The site on this RNA-binding protein from a Flavobacteriaceae bacterium poses a mixed chemical problem. Its largely helical surface sets aromatic and aliphatic side chains among glutamates, lysines and an arginine, so an antibody Fv must cover the nonpolar patches without stranding the charges beside them. All structures and effects on binding described here are computed, and none comes from experiment.

Target sequence: MSKRKFDIQKLSEVITEFSNQKQINPGLYNVRISEIWKNTMGKNILAYTEKVSLKKDKLYVKIKSSALKEELRFGESKITKLLNENIGSNSIKQIVFY

Starting Fv: VH: DVQLQESGPSLVKPSQTLSLTCSVTGDSFSRLFWSWIRKFPGNRLEYMGYVILEGSIFYNPSLKSRISITRDTSKNQYYLDLNSVTTEDTATYYCANTGGGYWGQGTLVTVSA VL: DIVLTQSPATLSVTPGNSVSLSCRASQSVGKNLHWYQQKSHESPRLLIKYASELQSGIPSRFSGSGSGTDFTLSINSVETEDFGMYFCQQRLSEPYTFGGGTKLEIK

This is the structural model for those sequences.
């Protein structure tokens, strides 16, 4: 109960800060997108994630497991929805797994 | 690679809850979509729902509030509960990791008064 | 829900001949259309991802094409082990849906 409420509240705070800072602090914006990836996808996926960067409307994610990369590609549409919900906008149009 | 196996009852009475277990062996840490899919008599397939990540869930609206999918990562298992079953829920039930194309062998569940 | 209509419902073919199976979506799914094979008393097997990407371990006689609403699964030189049911699935929009299937049978 408390853990779930804390996680949801923390993510909401990151989303709000993300929106406010994306025009002013591009470097911090990329740090915040990495935090959104971590909070959305969880520890197990993060362990295989080497790099996350948002360039315009494309999210580039380097994954060090080819099996996981295939799985993520197969679920791209759902993952894009989950990430955008956590951002609070339709900032991501496509995810590129490399 | 991943292997999946369904287990649970083959006969359930109307109004009861259908409970199935999917046991997963192999590398499950790199897999996301832990799904339940059923095949009705007449070869119609229905995507019931899935759990991914640390509890992100989708349920088919056709099942409304009757469905629950849960996961126990310590046992490498995930579960289907389908409440208030009727004879229209008679089907072969599959657990699947659809991203990798891995399916269990399926278990026929008959709902009969 | 996105409805997938497969045709024909049954397709009879002599082994060695080639066939094409159709799947049409009620609205565009882009390339988010996938093909499964299910033989008698077996589980479905993924053949094609994203309209045209052959799944690892699937023979090259299988191929897929199309985008948007009109999709085709092709089997070049059908072999006896290819007989069974074929389903398309869309994964663009929840709930994910399947077509009604095409039964491929020996002529």
């Amino acid at each position: 109960m408390s853990k779930r409420k804390f996680d949801i509240q923390k993510l909401s705070e990151v989303i709000t800060e993300f929106s406010n800072q994306k025009q002013i602090n591009p470097g911090l914006y990329n740090v915040r997108i990495s935090e959104i990836w971590k909070n959305t996808m969880g520890k197990n996926i993060l362990a295989y994630t080497e790099k996350v960067s948002l360039k315009k409307d494309k999210l580039y994610v380097k994954i060090k497991s080819s099996a996981l990369k295939e799985e993520l590609r197969f679920g791209e549409s759902k993952i894009t929805k989950l990430l955008n919900e956590n951002i609070g906008s339709n900032s991501i149009k496509q995810i590129v797994f490399y | 690679d991943v292997q999946l196996q369904e287990s649970g009852p083959s006969l359930v009475k109307p109004s009861q809850t259908l409970s199935l277990t999917c046991s997963v062996t192999g590398d499950s840490f790199s897999r996301l979509f832990w799904s339940w899919i059923r095949k009705f008599p007449g070869n119609r397939l229905e995507y019931m729902g899935y759990v991914i990540l640390e509890g992100s869930i989708f349920y088919n609206p056709s099942l409304k509030s009757r469905i629950s999918i849960t996961r126990d990562t310590s046992k490498n298992q995930y579960y289907l509960d389908l409440n208030s079953v009727t004879t229209e829920d008679t089907a072969t039930y599959y657990c699947a990791n659809t991203g990798g194309g891995y399916w269990g062998q399926g278990t026929l569940v008959t709902v009969s008064a | 829900d996105i409805v997938l209509t497969q045709s024909p419902a049954t397709l009879s073919v002599t082994p060695g001949n080639s066939v094409s199976l159709s799947c049409r979506a009620s609205q565009s799914v882009g390339k988010n259309l996938h093909w499964y094979q299910q033989k008698s008393h077996e589980s479905p097997r993924l053949l094609i991802k994203y309209a045209s990407e052959l799944q690892s371990g699937i023979p090259s006689r299988f191929s897929g094409s199309g985008s948007g609403t009109d999709f085709t699964l092709s089997i070049n030189s059908v072999e006896t082990e290819d007989f069974g049911m074929y389903f398309c699935q869309q994964r663009l929009s929840e709930p994910y849906t399947f077509g009604g299937g095409t039964k491929l049978e020996i002529k």

Numbering runs sequentially along each chain rather than following an antibody scheme. Each mutant is made from, and compared with, the reference: the best design so far, initially the starting Fv.

## Mutant 1: four positions across both chains

Heavy-chain phenylalanine 33 to aspartate and tyrosine 50 to tryptophan, with light-chain asparagine 32 to leucine and arginine 91 to valine, give a far poorer predicted binder. In the reference, heavy-chain Phe33 and Tyr50 rest against target Lys78, Phe33 also covers target Gly75, and light-chain Arg91 meets target Phe74. The mutant has no reliable pose, so the damage cannot be traced to one substitution.

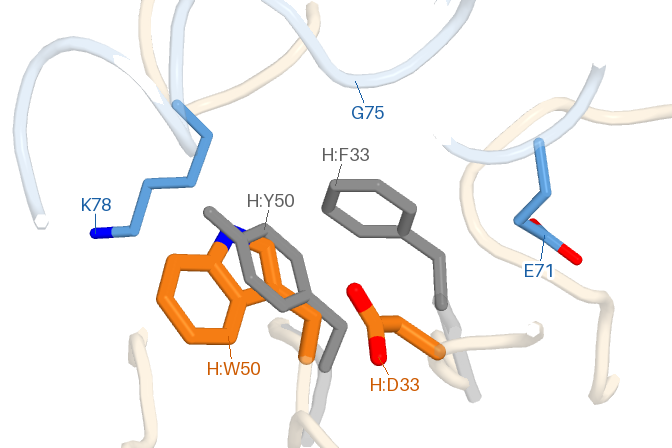
Heavy-chain phenylalanine 33 to aspartate and tyrosine 50 to tryptophan, laid onto the reference pose near target Glu71, Gly75 and Lys78, with old side chains gray, new ones orange and target residues blue. These views use one predicted model apiece and draw its polar contacts as dashes; only those that persist from model to model count as bonds in the text.

## Mutant 2: heavy-chain 29, light-chain 50

Combining heavy-chain phenylalanine 29 to leucine with light-chain tyrosine 50 to glutamine makes the Fv much less likely to bind, by the model. Two rings disappear, one from target Asn44 and the other from target Arg73 and Phe74. Either could matter, but the pose is too uncertain to say.

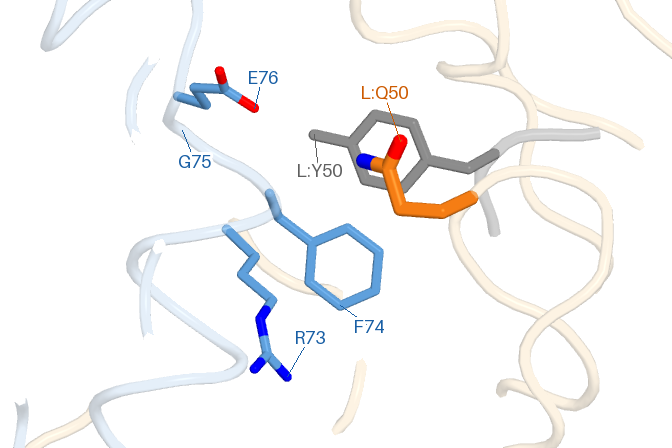
Light-chain tyrosine 50 to glutamine, beside target Arg73 and Phe74.

## Mutant 3: light-chain 92

Light-chain leucine 92 to lysine leaves predicted binding about the same and is not kept. Both residues hydrogen-bond to target Ser77 through their own backbone, which probably explains why the side chain matters little.

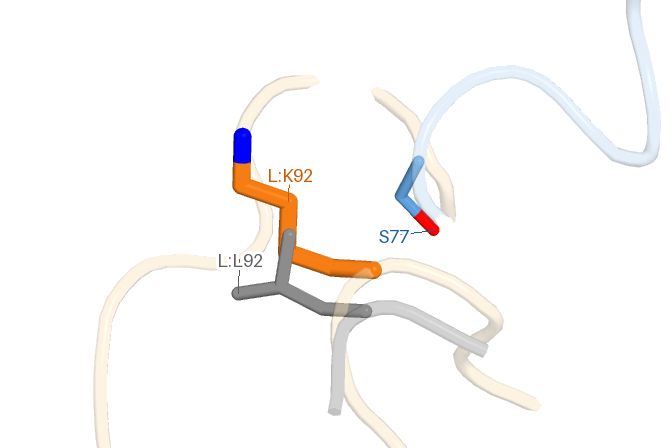
Light-chain leucine 92 to lysine, beside target Ser77.

## Mutant 4: heavy-chain 98, light-chain 92

With heavy-chain threonine 98 to phenylalanine and light-chain leucine 92 to lysine, the Fv is a far better predicted binder and becomes the reference. The lysine was neutral alone and retains the bond to target Ser77, which points to the phenylalanine. Threonine touched only target Phe74, whereas the ring also reaches target Gly75. Glycine leaves a helix surface exposed, and a flat ring seems well suited to covering it. Nearby contacts rearrange too, with heavy-chain Phe29 moving from target Asn44 to Ser65 and Leu68.

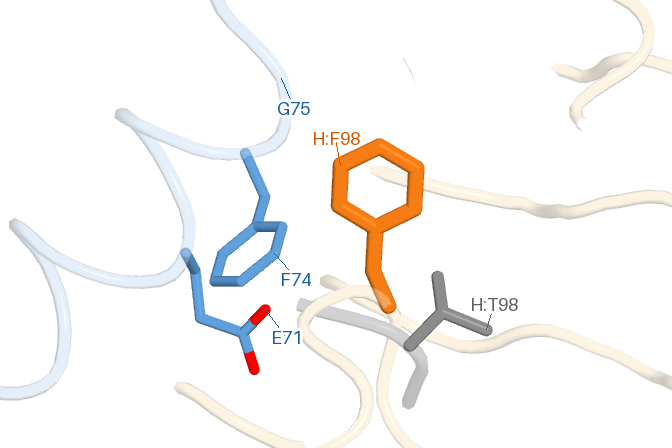
Heavy-chain threonine 98 to phenylalanine, with target Glu71, Phe74 and Gly75.

## Mutant 5: heavy-chain 29

The model finds no real difference for heavy-chain phenylalanine 29 to tyrosine, so phenylalanine stays. The ring still lies against target Tyr48, Ser65 and Leu68 and adds Ala67, but the hydroxyl forms no hydrogen bond with the target.

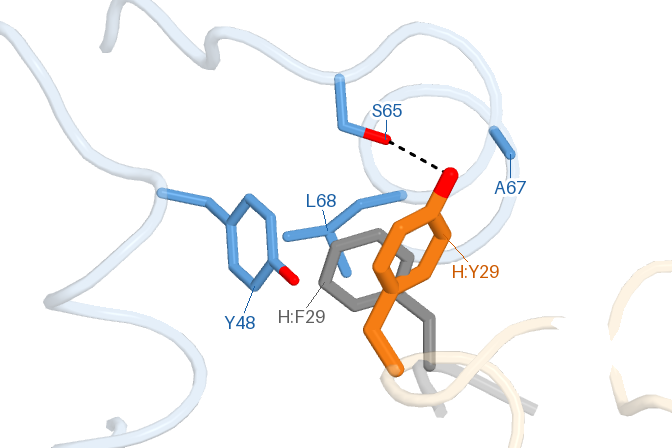
Heavy-chain phenylalanine 29 to tyrosine, among target Tyr48, Ser65, Ala67 and Leu68.

## Mutant 6: heavy-chain 56, 57 and 98, light-chain 50

Heavy-chain serine 56 to threonine, isoleucine 57 to glutamate and phenylalanine 98 to tyrosine, plus light-chain tyrosine 50 to glycine, yield a poorer predicted binder. Heavy-chain 56 and 57 were only marginal contacts, and Tyr98 preserves the ring's packing while adding a hydrogen bond to the backbone of target Phe74. Light-chain Gly50, however, gives up its hold on target Arg73 and Phe74, and the salt bridge from light-chain Glu53 to target Arg73 goes too. That loss is a plausible cause, though it is not isolated.

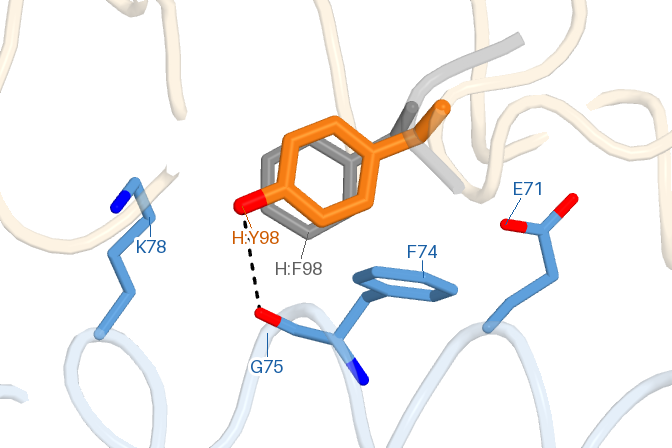
Heavy-chain phenylalanine 98 to tyrosine, near target Glu71, Phe74, Gly75 and Lys78.

## Mutant 7: heavy-chain 53

After heavy-chain leucine 53 to tyrosine, the Fv is less likely to bind, by the model. The side chain stays on target Met41 but trades Ile45 for Ile79. The long, polar-tipped ring may fit this nonpolar patch less comfortably.

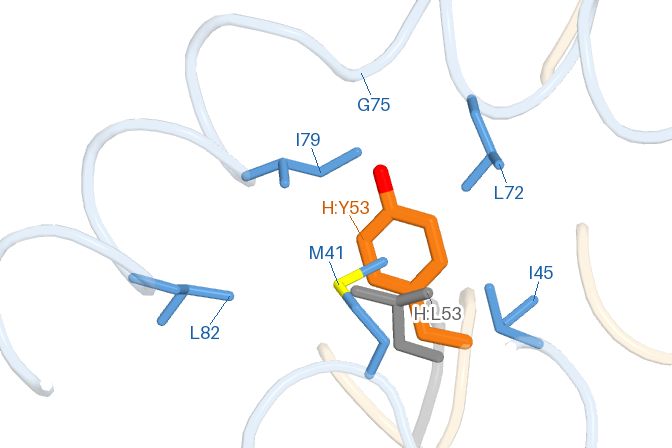
Heavy-chain leucine 53 to tyrosine, near target Met41, Ile45 and Ile79.

## Mutant 8: heavy-chain 98, light-chain 91, 92 and 96

A much poorer predicted binder results from heavy-chain phenylalanine 98 to leucine with light-chain arginine 91 to methionine, lysine 92 to glutamate and tyrosine 96 to phenylalanine. Heavy-chain Leu98 and light-chain Met91 still meet target Phe74, but target Gly75 loses the ring. Light-chain 92 loses its bond to target Ser77, and light-chain 96 its faint contact with Phe74. Several of these losses may contribute.

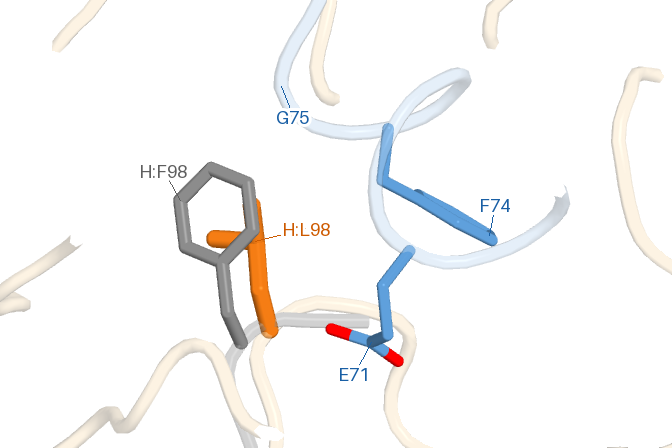
Heavy-chain phenylalanine 98 to leucine, with target Glu71, Phe74 and Gly75.

## Mutant 9: heavy-chain 52, 56 and 98, light-chain 34

Heavy-chain isoleucine 52 to valine, serine 56 to lysine and phenylalanine 98 to proline, together with light-chain histidine 34 to glutamine, leave the Fv far less likely to bind, by the model. No dependable pose emerges. Heavy-chain 52 and 56 only grazed the target, so suspicion falls on the removal of two rings from target Phe74, without proof against either.

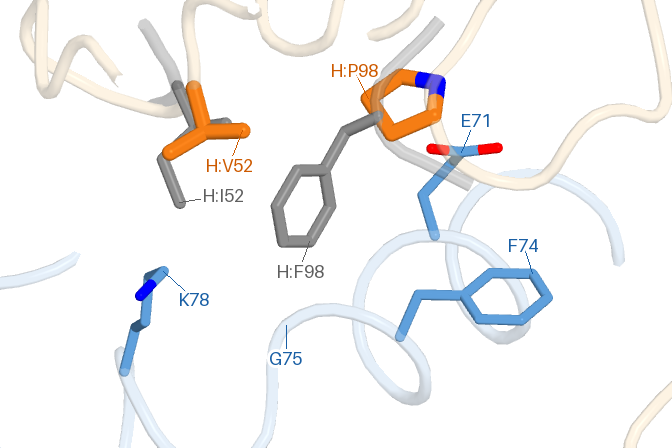
Heavy-chain phenylalanine 98 to proline and isoleucine 52 to valine, near target Glu71, Phe74, Gly75 and Lys78.

## Mutant 10: light-chain 94

Light-chain glutamate 94 to proline makes a poorer predicted binder. The glutamate only brushes target Lys78 in this reference, and proline makes no lasting contact. So small a loss hardly explains the result, but removing a complementary charge or constraining the loop might.

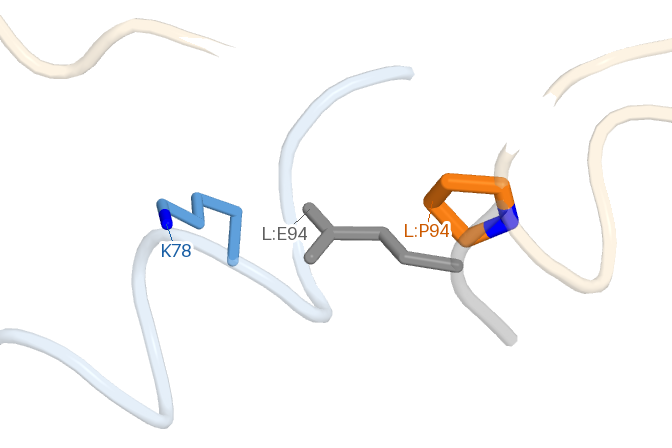
Light-chain glutamate 94 to proline, near target Lys78.

## Mutant 11: light-chain 50

Light-chain tyrosine 50 to phenylalanine is more likely to bind, by the model, and is carried forward. The ring stays against target Arg73 and Phe74, although the hydrogen bonds to their backbone vanish, and light-chain Lys49 gains packing on target Glu70. The ring appears to be the useful part, and the hydroxyl's bonds may not repay the cost of taking it out of water.

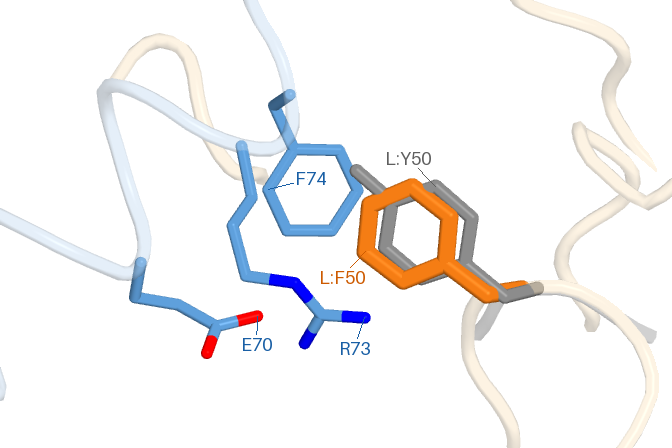
Light-chain tyrosine 50 to phenylalanine, with target Glu70, Arg73 and Phe74.

## Mutant 12: heavy-chain 32, 52 and 101, light-chain 91

Heavy-chain leucine 32 to histidine, isoleucine 52 to threonine and glycine 101 to alanine, with light-chain arginine 91 to glutamine, produce a better predicted binder and a new reference. Heavy-chain Leu32 merely skimmed target Asn44 and Ile45, whereas histidine packs against target Glu71 and hydrogen-bonds to it. Heavy-chain Thr52 and Ala101 make no persistent target contact, and light-chain Gln91 remains on target Phe74.

The backbones of heavy-chain Phe33 and Leu53 gain bonds to target Glu71 and Asn44 respectively, while heavy-chain Phe29 loses its packing. Giving a carboxylate more partners is an appealing explanation, but the credit belongs to the set.

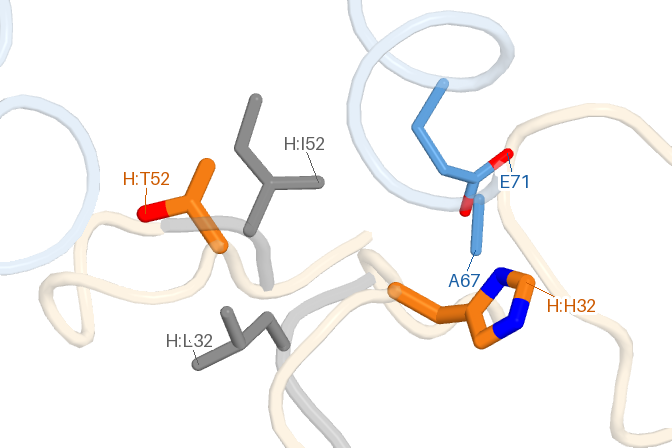
Heavy-chain leucine 32 to histidine and isoleucine 52 to threonine, with the old binder laid onto the new pose near target Ala67 and Glu71.

## Mutant 13: heavy-chain 53 and 54

Predicted binding holds about level with heavy-chain leucine 53 to alanine and glutamate 54 to aspartate, and neither is kept. Alanine exchanges packing on target Ile45 and Leu68 for Asn44. Glutamate hydrogen-bonds to the backbone of target Lys43, Asn44 and Ile45, at the start of a helix, and aspartate retains the first two bonds. Heavy-chain Ser30 gains a backbone bond to target Asn44, perhaps offsetting the losses.

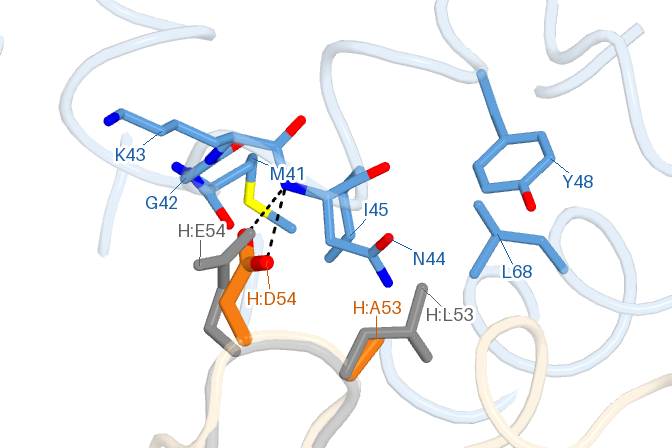
Heavy-chain leucine 53 to alanine and glutamate 54 to aspartate, near target Lys43, Asn44, Ile45 and Leu68.

## Mutant 14: heavy-chain 99

With heavy-chain glycine 99 to proline, the Fv is far less likely to bind, by the model. Proline touches target Glu71 and Phe74 but has no amide hydrogen, and glycine's backbone bond to Glu71 is lost. Heavy-chain Phe98 also loses its bond and packing there, suggesting that the added bulk and rigidity disturb the loop.

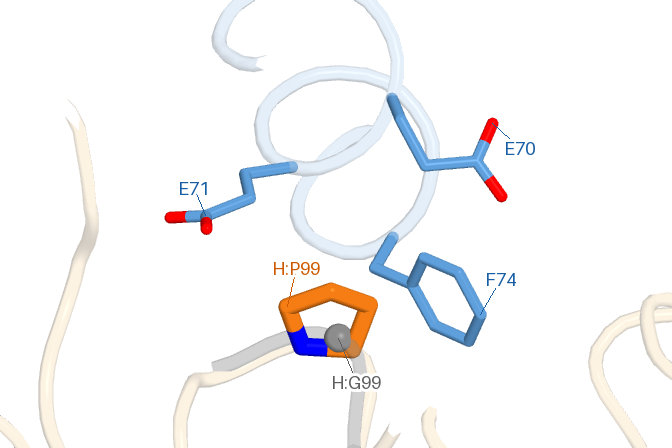
Heavy-chain glycine 99 to proline, near target Glu70, Glu71 and Phe74.

## Mutant 15: heavy-chain 31

Heavy-chain arginine 31 to isoleucine is neither a better nor a poorer predicted binder, and arginine stays. Both lean on target Tyr48, and isoleucine adds Ala67. The positive charge seems dispensable here.

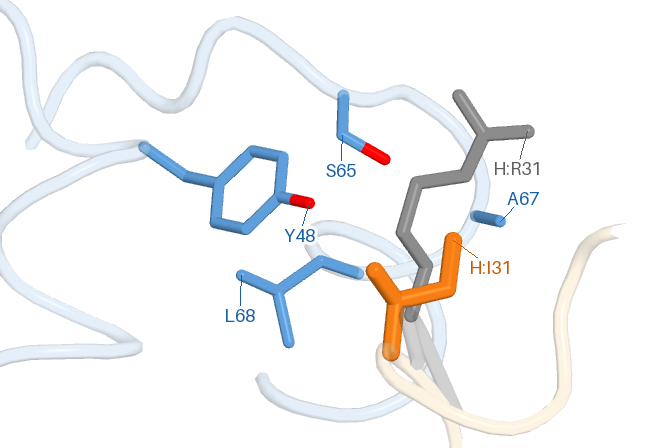
Heavy-chain arginine 31 to isoleucine, near target Tyr48 and Ala67.

## Mutant 16: heavy-chain 31 and 99

Pairing heavy-chain arginine 31 to phenylalanine with glycine 99 to arginine gives a far poorer predicted binder. Heavy-chain Phe31 maintains contact with target Tyr48. Heavy-chain Arg99 keeps the backbone bond to target Glu71 and even adds a salt bridge, yet other heavy-chain contacts with target Ile45 and Leu68 fall away. Read alongside the proline mutant, this suggests little room for a side chain at 99, although Phe31 may share the blame.

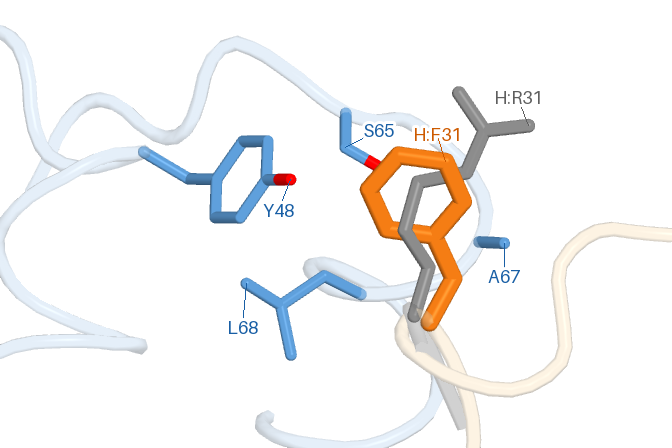
Heavy-chain arginine 31 to phenylalanine, near target Tyr48, Ala67 and Leu68.

## Mutant 17: heavy-chain 98

Heavy-chain phenylalanine 98 to methionine is less likely to bind, by the model. The backbone bond to target Glu71 and the packing on Phe74 survive, but the packing on Glu71 and Gly75 does not. Heavy-chain Leu53 also loses contacts. Hydrophobicity alone appears insufficient without the ring's broad face.

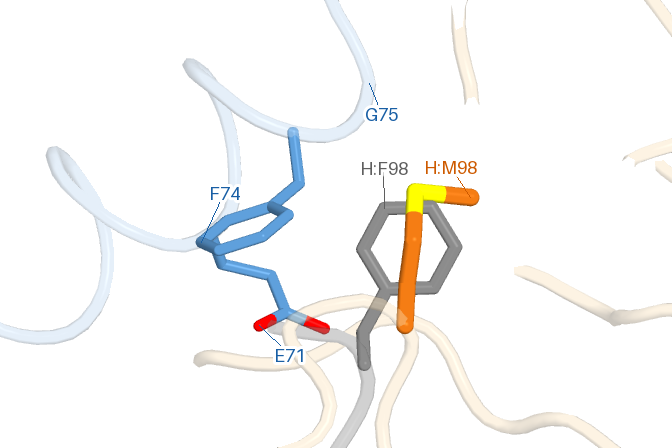
Heavy-chain phenylalanine 98 to methionine, with target Glu71, Phe74 and Gly75.

## Mutant 18: heavy-chain 54

On its own, heavy-chain glutamate 54 to aspartate leaves predicted binding essentially unchanged and is not adopted. The shorter acid gives up the backbone of target Lys43 and Ile45 but bonds to both the backbone and side chain of Asn44. Either length seems able to serve.

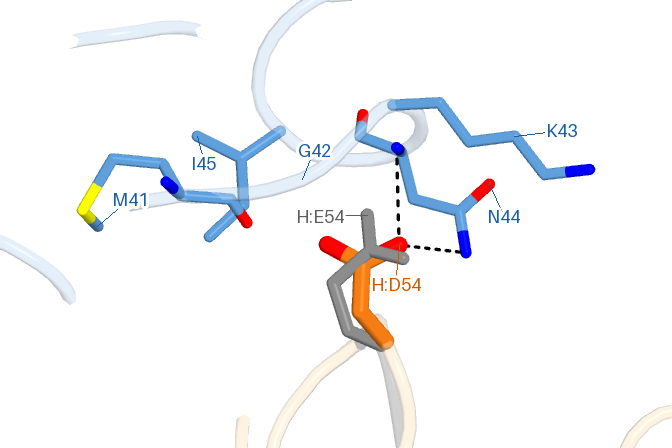
Heavy-chain glutamate 54 to aspartate, beside target Gly42, Lys43, Asn44 and Ile45.

## What the target wants

The best design is mutant 12, a far better predicted binder than the starting Fv, with a confidently modelled interface. It carries heavy-chain His32, Thr52, Phe98 and Ala101, and light-chain Phe50, Gln91 and Lys92.

Final Fv: VH: DVQLQESGPSLVKPSQTLSLTCSVTGDSFSRHFWSWIRKFPGNRLEYMGYVTLEGSIFYNPSLKSRISITRDTSKNQYYLDLNSVTTEDTATYYCANFGGAYWGQGTLVTVSA VL: DIVLTQSPATLSVTPGNSVSLSCRASQSVGKNLHWYQQKSHESPRLLIKFASELQSGIPSRFSGSGSGTDFTLSINSVETEDFGMYFCQQQKSEPYTFGGGTKLEIK

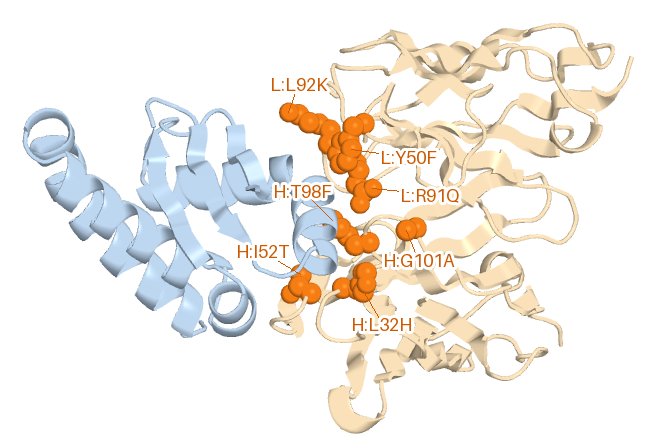
The whole final complex, with the target pale blue, the binder pale orange and the side chains that differ from the start as orange spheres.

The predictions favor aromatic cover around target Phe74. Phenylalanine at heavy-chain 98, reaching across to target Gly75, has the clearest support. Phenylalanine also suits light-chain 50, against target Arg73 and Phe74, with light-chain His34 and Gln91 completing the surround.

Target Glu71 is the polar center. In the favored design it is held by the side chains of heavy-chain His32 and Asn97 and the backbones of heavy-chain Phe33, Phe98 and Gly99. Around it, heavy-chain Phe33 and Leu53 cover target Ile45, and an acid at heavy-chain 54 meets the helix start at target Asn44. Light-chain Lys49, Glu53 and Glu94 pair with target Glu70, Arg73 and Lys78 respectively, though only Glu94 was varied.

Heavy-chain 29 and 31 and light-chain 92 show some latitude. The predictions argue against non-aromatic residues at heavy-chain 98, replacing heavy-chain Gly99 with proline or arginine, tyrosine at heavy-chain 53, proline at light-chain 94 and, less directly, removing the ring at light-chain 50. They favor keeping the rings and the backbone around target Glu71 in place over adding a hydrogen bond or salt bridge for its own sake.